Researcher: The target is an aldehyde-activating protein from Burkholderiaceae, possibly one domain of it: MELWIQPCTPCADLYGQPSTVEPHDTLTLIGADAVKDAQVEQHYTCTRCSAAFARILQGEPRKQVWLLLNAGQH

The starting antibody Fv is: VH: QVQLVQSGAEVKKPGASVKVSCKASGYTFTKARIHWVRQAPGQGLEWMGYIKLENGRTKYNEKFKGKATMTSDTSASTAYMELSSLRSDDTAVYYCARTVKDDYSLQYWGQGTTVTVSS VL: DIVMTQSPSTLSASVGDRVTITCKASQSVSKYLAWYQQKPGKAPKLLISDKNKLQSGVPSRFSGSGSGTEFTLTISSLQPDDFATYFCQQTWSFPLTFGQGTKLEIK

In silico complex, binder last:
């Protein structure tokens, strides 16, 4: 079995984009990491394809992006 | 209110290139994706890719990488698609179409640009 | 790539008929299926998104159903304006792919 897992269209469109891009309608915020009351990253799961994301909010500006952690199994 | 107006028909010889334009009008296009869809004579529809007008980000159907190059001019609200090294089987109608946000159904279409490649 | 297969390829029918066009996906696309109508020399027109969401201005005689891998477009009472070619399209994953089309002809 080939295990090519592609995220759904909005997730495939989102990953790698700047963190200023808003989450799409089927992303659910499941947690956040914070330092001194400022969020450093947020974690999301897509209810459409089960993909998991980290939204990086701090650090080097060009690394403040949506990271695809897991494309899900669907 | 939303309109996509494409450039006129083109007749080209094999080996040439062609650049088709798609001008968007309307007031809410900044987050739009402009998709390109081809339809060869008597054939179905093939998705070629999209470009985001806001920042020029592209996504290509692998079938058309190397053949098609999509660009945009955000100040002119215009997307372009260039087809290189034209062959007779590139003869088709090329449509642009618009999507926004999470909607990948193609609600707004240009009128189509016929590209004919003949020797 | 997700292959979309329509049936029938050609359908002959009369005004007033109920017609059904089927679209089958090579893998699940959940509800993310669109239907288009295209008349000769014209751009396609979106009729239905997300399997059954009727677009504004589309007559209510058009309806969509199905899920996963099998979808149908139904026209409950065929009108003269409905003779056209119909395409399904999956919007689940890239590349976006269309069915090969169903030509609906007057009998």

Modeller: All structures and outcomes here are computed predictions, not measurements.

Researcher: The first trial is heavy K52R/Y104F, numbering each chain sequentially. Heavy Lys52 grazes target Gln17, while heavy Tyr104 rests against target Thr9, Pro10 and Asp13, hydrogen-bonding to the last. Is the pair expected to enhance or reduce affinity?

Modeller: It is expected to enhance it, and becomes the running best. Heavy Arg52 forms a salt bridge with target Asp13 and lies against Gln17. Heavy Phe104 keeps the ring contacts without the hydrogen bond. The added charge pairing may help, but neither mutation is isolated.

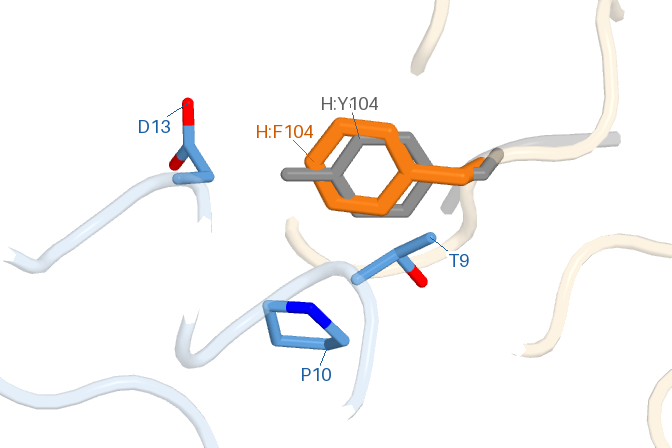
Heavy Y104F, with the old side chain gray, the new one orange, and target Thr9, Pro10 and Asp13 blue. Throughout, dashed lines are the polar contacts of just the one model drawn; only those that persist from model to model count as bonds in the text.

Researcher: Light Ser93 only brushes target Pro7 and Thr9. Does light S93V bring stronger predicted binding than the running best?

Modeller: Yes, stronger binding is predicted, and the mutation is kept. Light Val93 sits against target Gln6, which also gains a hydrogen bond from the backbone of light Phe94. The branched side chain may add contact while steadying the loop.

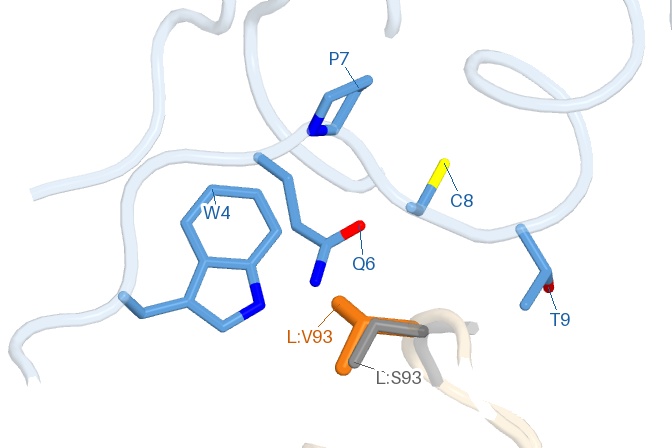
Light S93V beside target Gln6, Pro7 and Thr9.

Researcher: Heavy Thr28, in CDR-H1, has no lasting target contact. Which way, if any, does modelled binding move with heavy T28I?

Modeller: It stays about level, so the running best stands. Isoleucine makes no steady contact either, which probably explains the indifference.

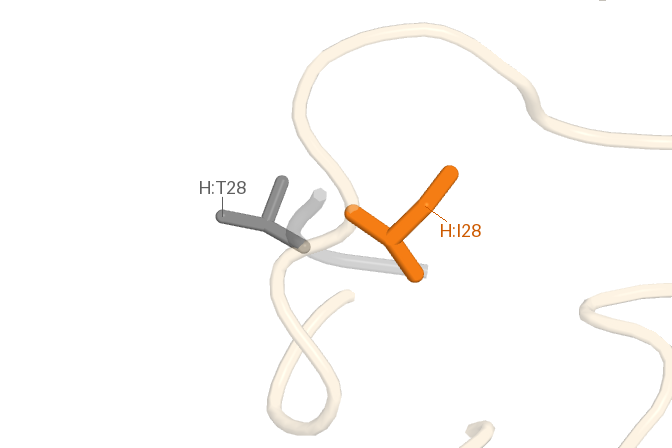
Heavy T28I, with no target residue near enough to draw.

Researcher: Heavy Asn55 hydrogen-bonds to target Gln17, and light Tyr32 leans on target Arg48. Is heavy N55M with light Y32R expected to enhance or reduce affinity?

Modeller: A reduction is expected, so both are dropped. Heavy Met55 merely skims target Gln17 and Pro18, and light Arg32 puts positive charge beside target Arg48. The lost hydrogen bond and the repulsion could each contribute.

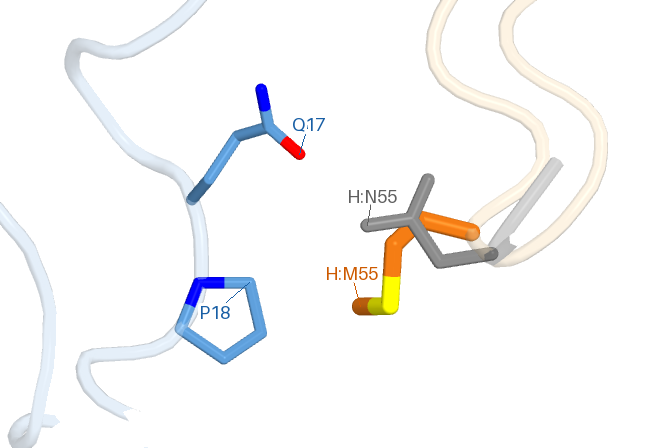
Heavy N55M near target Gln17 and Pro18.

Researcher: Heavy Asp102 contacts target Pro10, His24, Asp25 and Arg48. Light Phe94 covers target Thr9 and Ala12, and light Leu96 grazes that threonine. Does heavy D102E with light F94M/L96I strengthen predicted binding?

Modeller: No, it weakens, and none is kept. Heavy Glu102 loses hydrogen bonds to target Asp25 and Arg48 and sits near the like-charged Asp13. Light Met94 touches target Ala12 and Asp13, giving up Thr9 and the backbone bond to Gln6, while light Ile96 remains marginal. Losing the ring or those bonds may be responsible.

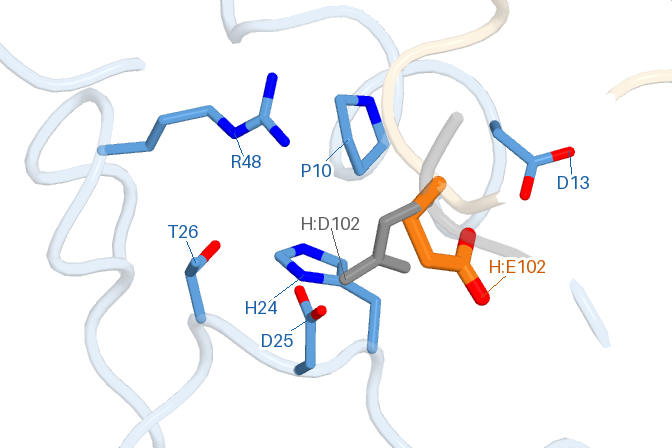
Heavy D102E among target Pro10, Asp13, His24, Asp25 and Arg48.

Researcher: Next is heavy T99N with light Y32D/N52D. Of the old residues, only light Tyr32 steadily touches the target, at Arg48. Is this expected to enhance or reduce affinity?

Modeller: Enhancement is expected, and all three join the running best. Light Asp32 forms a salt bridge with target Arg48, which also gains a hydrogen bond from light Ser30 and contact with the like-charged light Lys31. The other two new residues make no steady contact. The salt bridge is a plausible cause, though the trial cannot apportion credit.

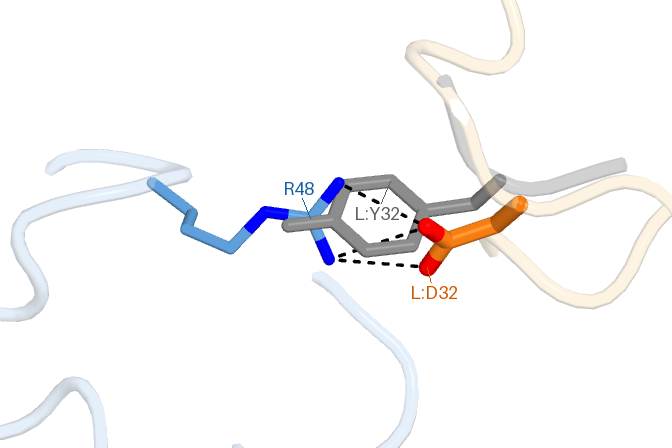
Light Y32D beside target Arg48.

Researcher: Light Trp92, in CDR-L3, spans target Cys8, Arg48, Cys49 and His74, while heavy Asn99 has no steady partner. Does heavy N99D with light W92F give stronger computed binding?

Modeller: No, it weakens sharply, and both are discarded. Light Phe92 keeps target Cys8, His74 and a backbone hydrogen bond with Thr9, but loses Arg48 and Cys49. The smaller ring may cover too little, although heavy Asp99, still without steady contact, could act indirectly.

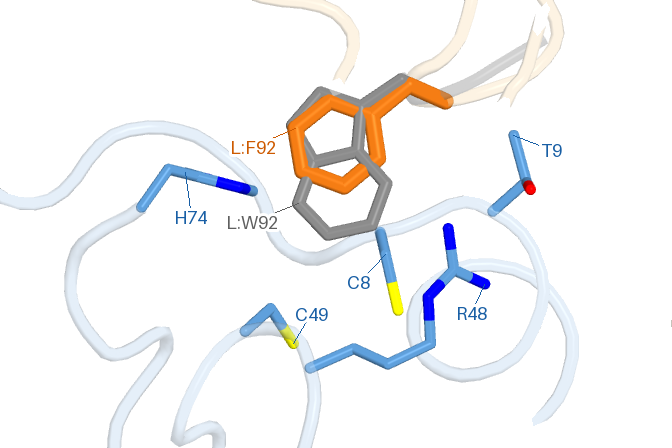
Light W92F with target Cys8, Arg48, Cys49 and His74.

Researcher: Heavy Ile34 lacks steady contact, heavy Arg52 engages target Asp13 and Gln17, and light Leu96 brushes target Thr9. Which way does predicted binding go for heavy I34M/R52K with light L96W?

Modeller: Steeply downward, so the running best stays. Heavy Lys52 retains both interactions, heavy Met34 adds none, and light Trp96 touches and hydrogen-bonds to target Thr9. However, the binder shifts, and heavy Asp102 loses target Pro10 and His24. The bulky tryptophan might displace it, but the local contacts do not settle the cause.

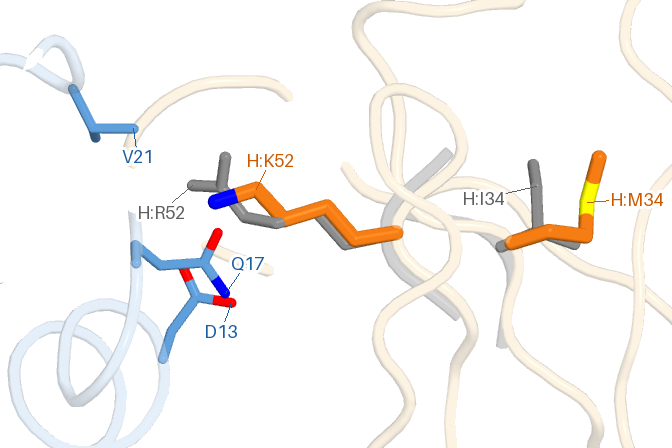
Heavy I34M/R52K with target Asp13, Gln17 and Val21.

Researcher: Heavy Phe104, in CDR-H3, lies across the target's helical Thr9, Pro10 and Asp13. Is heavy F104Q expected to enhance or reduce affinity?

Modeller: It is expected to reduce it greatly, and is not kept. Heavy Gln104 holds only target Thr9. A flexible polar chain seems a poor substitute for a broad ring against this helix.

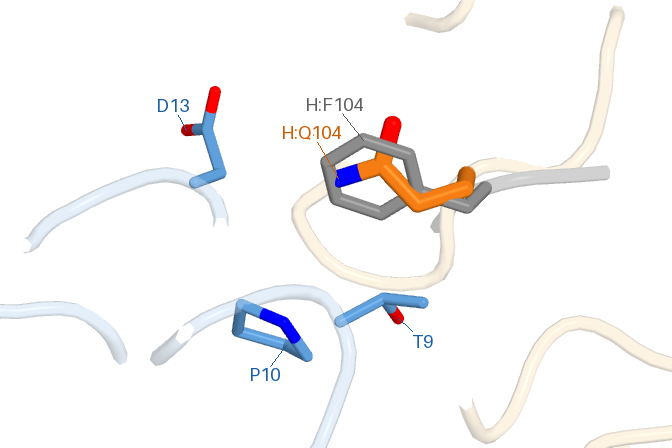
Heavy F104Q beside target Thr9, Pro10 and Asp13.

Researcher: Light Asp32 pairs with target Arg48, and light Trp92 covers that arginine and the cysteine patch. Does light D32L/W92M strengthen modelled binding?

Modeller: No, it becomes far weaker, and neither is retained. Light Leu32 touches target Arg48 but cannot pair with its charge. Light Met92 keeps target Cys8 and Arg48 while losing Cys49 and His74. Either loss could matter.

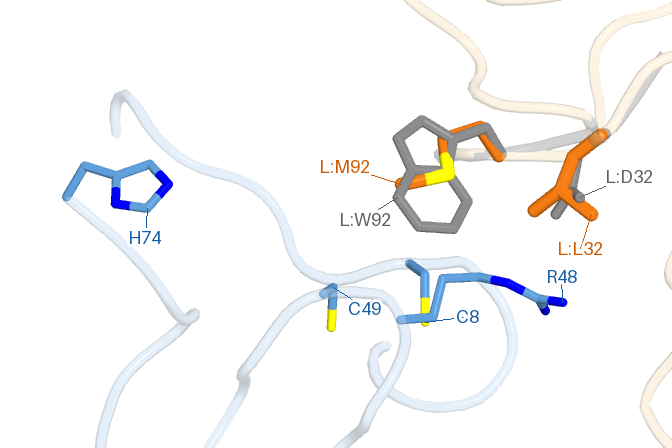
Light D32L/W92M with target Cys8, Arg48, Cys49 and His74.

Researcher: Heavy Arg57 skims target Gly16 and Gln17, and light Phe94 rests on target Thr9 and Ala12. In which direction does heavy R57K with light F94T move predicted binding?

Modeller: Far downward, so both are dropped. Heavy Lys57 settles against target Gln17. Light Thr94 keeps its backbone bond to target Gln6 but loses the packing, and new backbone bonds from its neighbours to target Thr9 apparently cannot compensate.

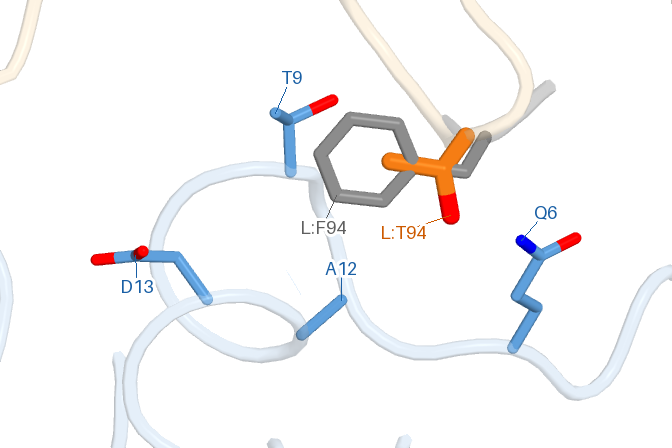
Light F94T near target Gln6, Thr9 and Ala12.

Researcher: Heavy Arg52 pairs with target Asp13, on the helix that heavy Phe104 covers. Is heavy R52T/F104S expected to enhance or reduce affinity?

Modeller: A large reduction is expected, leaving the running best unchanged. Heavy Thr52 has no steady contact, and heavy Ser104 scarcely reaches target Thr9 and Asp13. Both side chains are probably too short, and the charge pairing is gone.

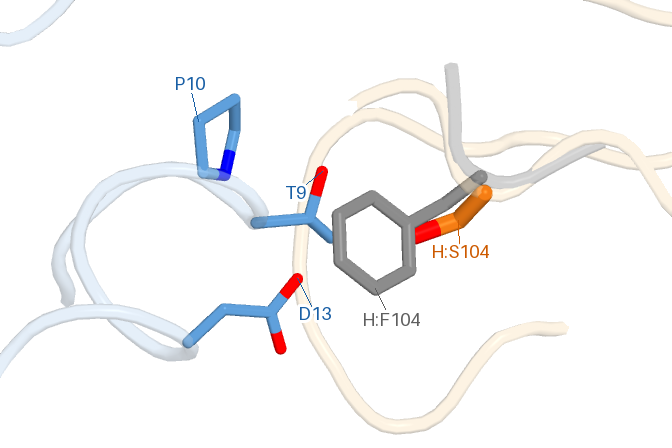
Heavy F104S with target Thr9, Pro10 and Asp13.

Researcher: Light F94S alone replaces the ring lying on target Thr9 and Ala12. Does it bring stronger predicted binding?

Modeller: No, predicted binding weakens, so phenylalanine stays. Light Ser94 retains only the backbone bond to target Gln6. Its neighbours again gain backbone bonds to target Thr9, so the ring's packing seems worth more than those additions.

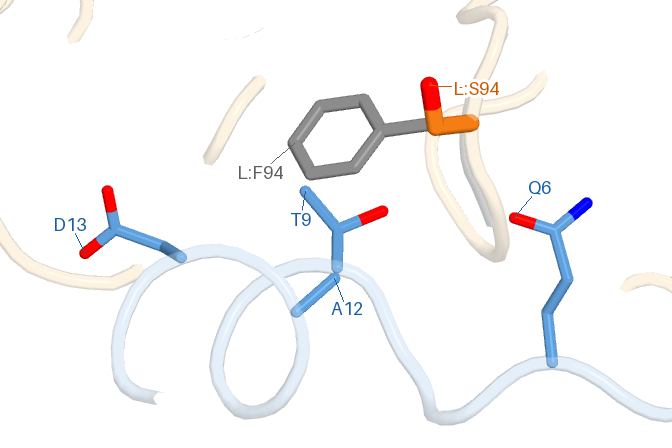
Light F94S beside target Gln6, Thr9 and Ala12.

Researcher: Heavy Phe104 covers target Thr9, Pro10 and Asp13, and light Asp32 pairs with target Arg48. Which way does computed binding move for heavy F104M with light D32S?

Modeller: Sharply downward, and neither is carried forward. Heavy Met104 misses target Pro10. Light Ser32 hydrogen-bonds to target Arg48, whose salt bridge passes to light Asp50, while light Ser30 and Lys31 disengage. Both the missing ring and this rearrangement may cost something.

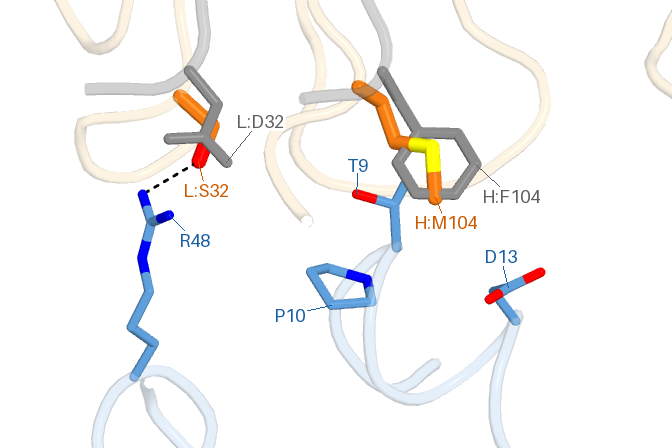
Heavy F104M and light D32S with target Thr9, Pro10, Asp13 and Arg48.

Researcher: Heavy F104L replaces that same helix-covering ring with a branched hydrophobic chain. Is it expected to enhance or reduce affinity?

Modeller: It is expected to reduce it greatly, and is discarded. The binder's placement is too uncertain to describe contacts, but the outcome suggests that hydrophobicity alone is insufficient here.

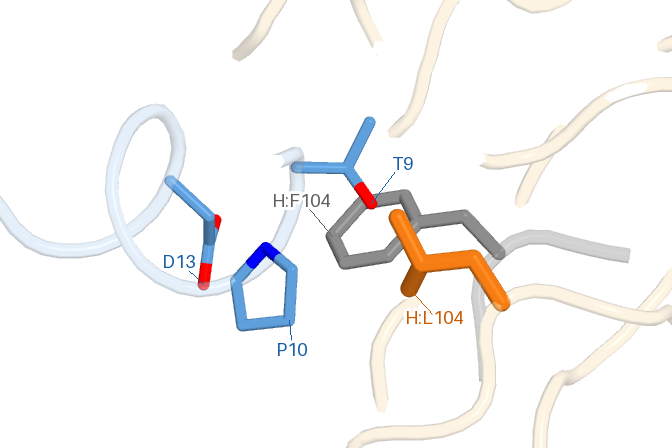
Heavy F104L with target Thr9, Pro10 and Asp13.

Researcher: Heavy Tyr50 touches and hydrogen-bonds to target Asp13, and light Val93 meets target Gln6. Does heavy Y50N with light V93N strengthen predicted binding?

Modeller: No, it weakens, and both are dropped. Heavy Asn50 hardly reaches target Asp13. Light Asn93 keeps target Gln6 and adds a hydrogen bond to the backbone of Pro7. Losing the tyrosine's reach may outweigh that gain, though the two effects are not separated.

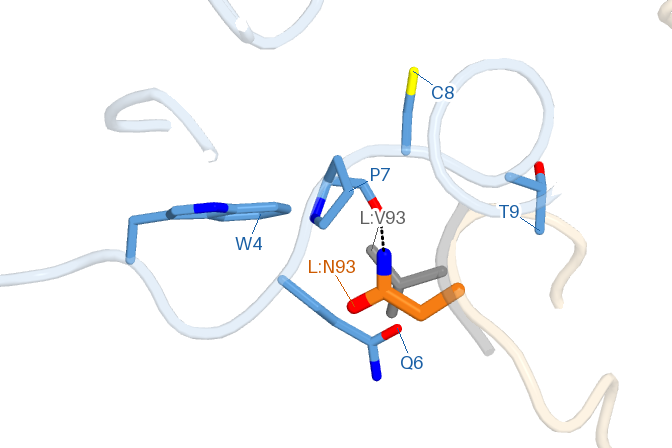
Light V93N near target Gln6 and Pro7.

Researcher: Which design is best overall?

Modeller: The one carrying heavy K52R/T99N/Y104F and light Y32D/N52D/S93V. It is predicted to bind far better than the start, with moderate confidence in its interface: VH: QVQLVQSGAEVKKPGASVKVSCKASGYTFTKARIHWVRQAPGQGLEWMGYIRLENGRTKYNEKFKGKATMTSDTSASTAYMELSSLRSDDTAVYYCARNVKDDFSLQYWGQGTTVTVSS VL: DIVMTQSPSTLSASVGDRVTITCKASQSVSKDLAWYQQKPGKAPKLLISDKDKLQSGVPSRFSGSGSGTEFTLTISSLQPDDFATYFCQQTWVFPLTFGQGTKLEIK

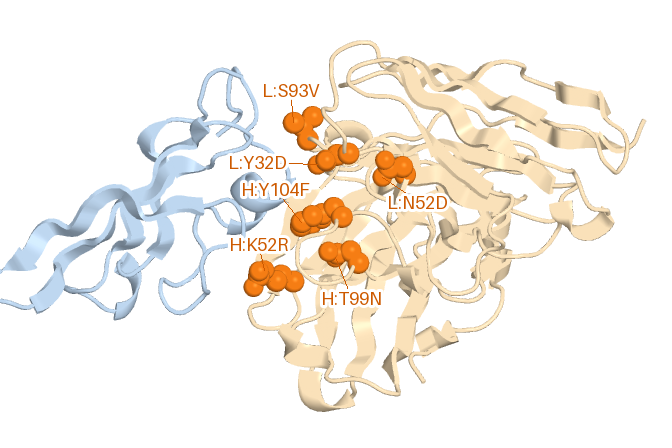
The final complex, with the target pale blue, the binder pale orange, and side chains that differ from the start as orange spheres.

Researcher: What does this target want from a binder?

Modeller: The predictions favor aromatic rings at three positions: heavy Phe104 across target Thr9, Pro10 and Asp13, light Phe94 on target Thr9 and Ala12, and light Trp92 over target Cys8, Arg48, Cys49 and His74. Single mutations support the first two, as well as a compact hydrophobic valine at light 93 against target Gln6.

They also favor complementary partners for the target's charges, though that evidence comes from combined mutations. Heavy Arg33, Arg52 and the hydrogen-bonding Tyr50 surround target Asp13, while light Asp32 faces target Arg48. They argue against replacing the rings with smaller or non-aromatic side chains, shortening heavy 50 or 52, and placing positive charge at light 32.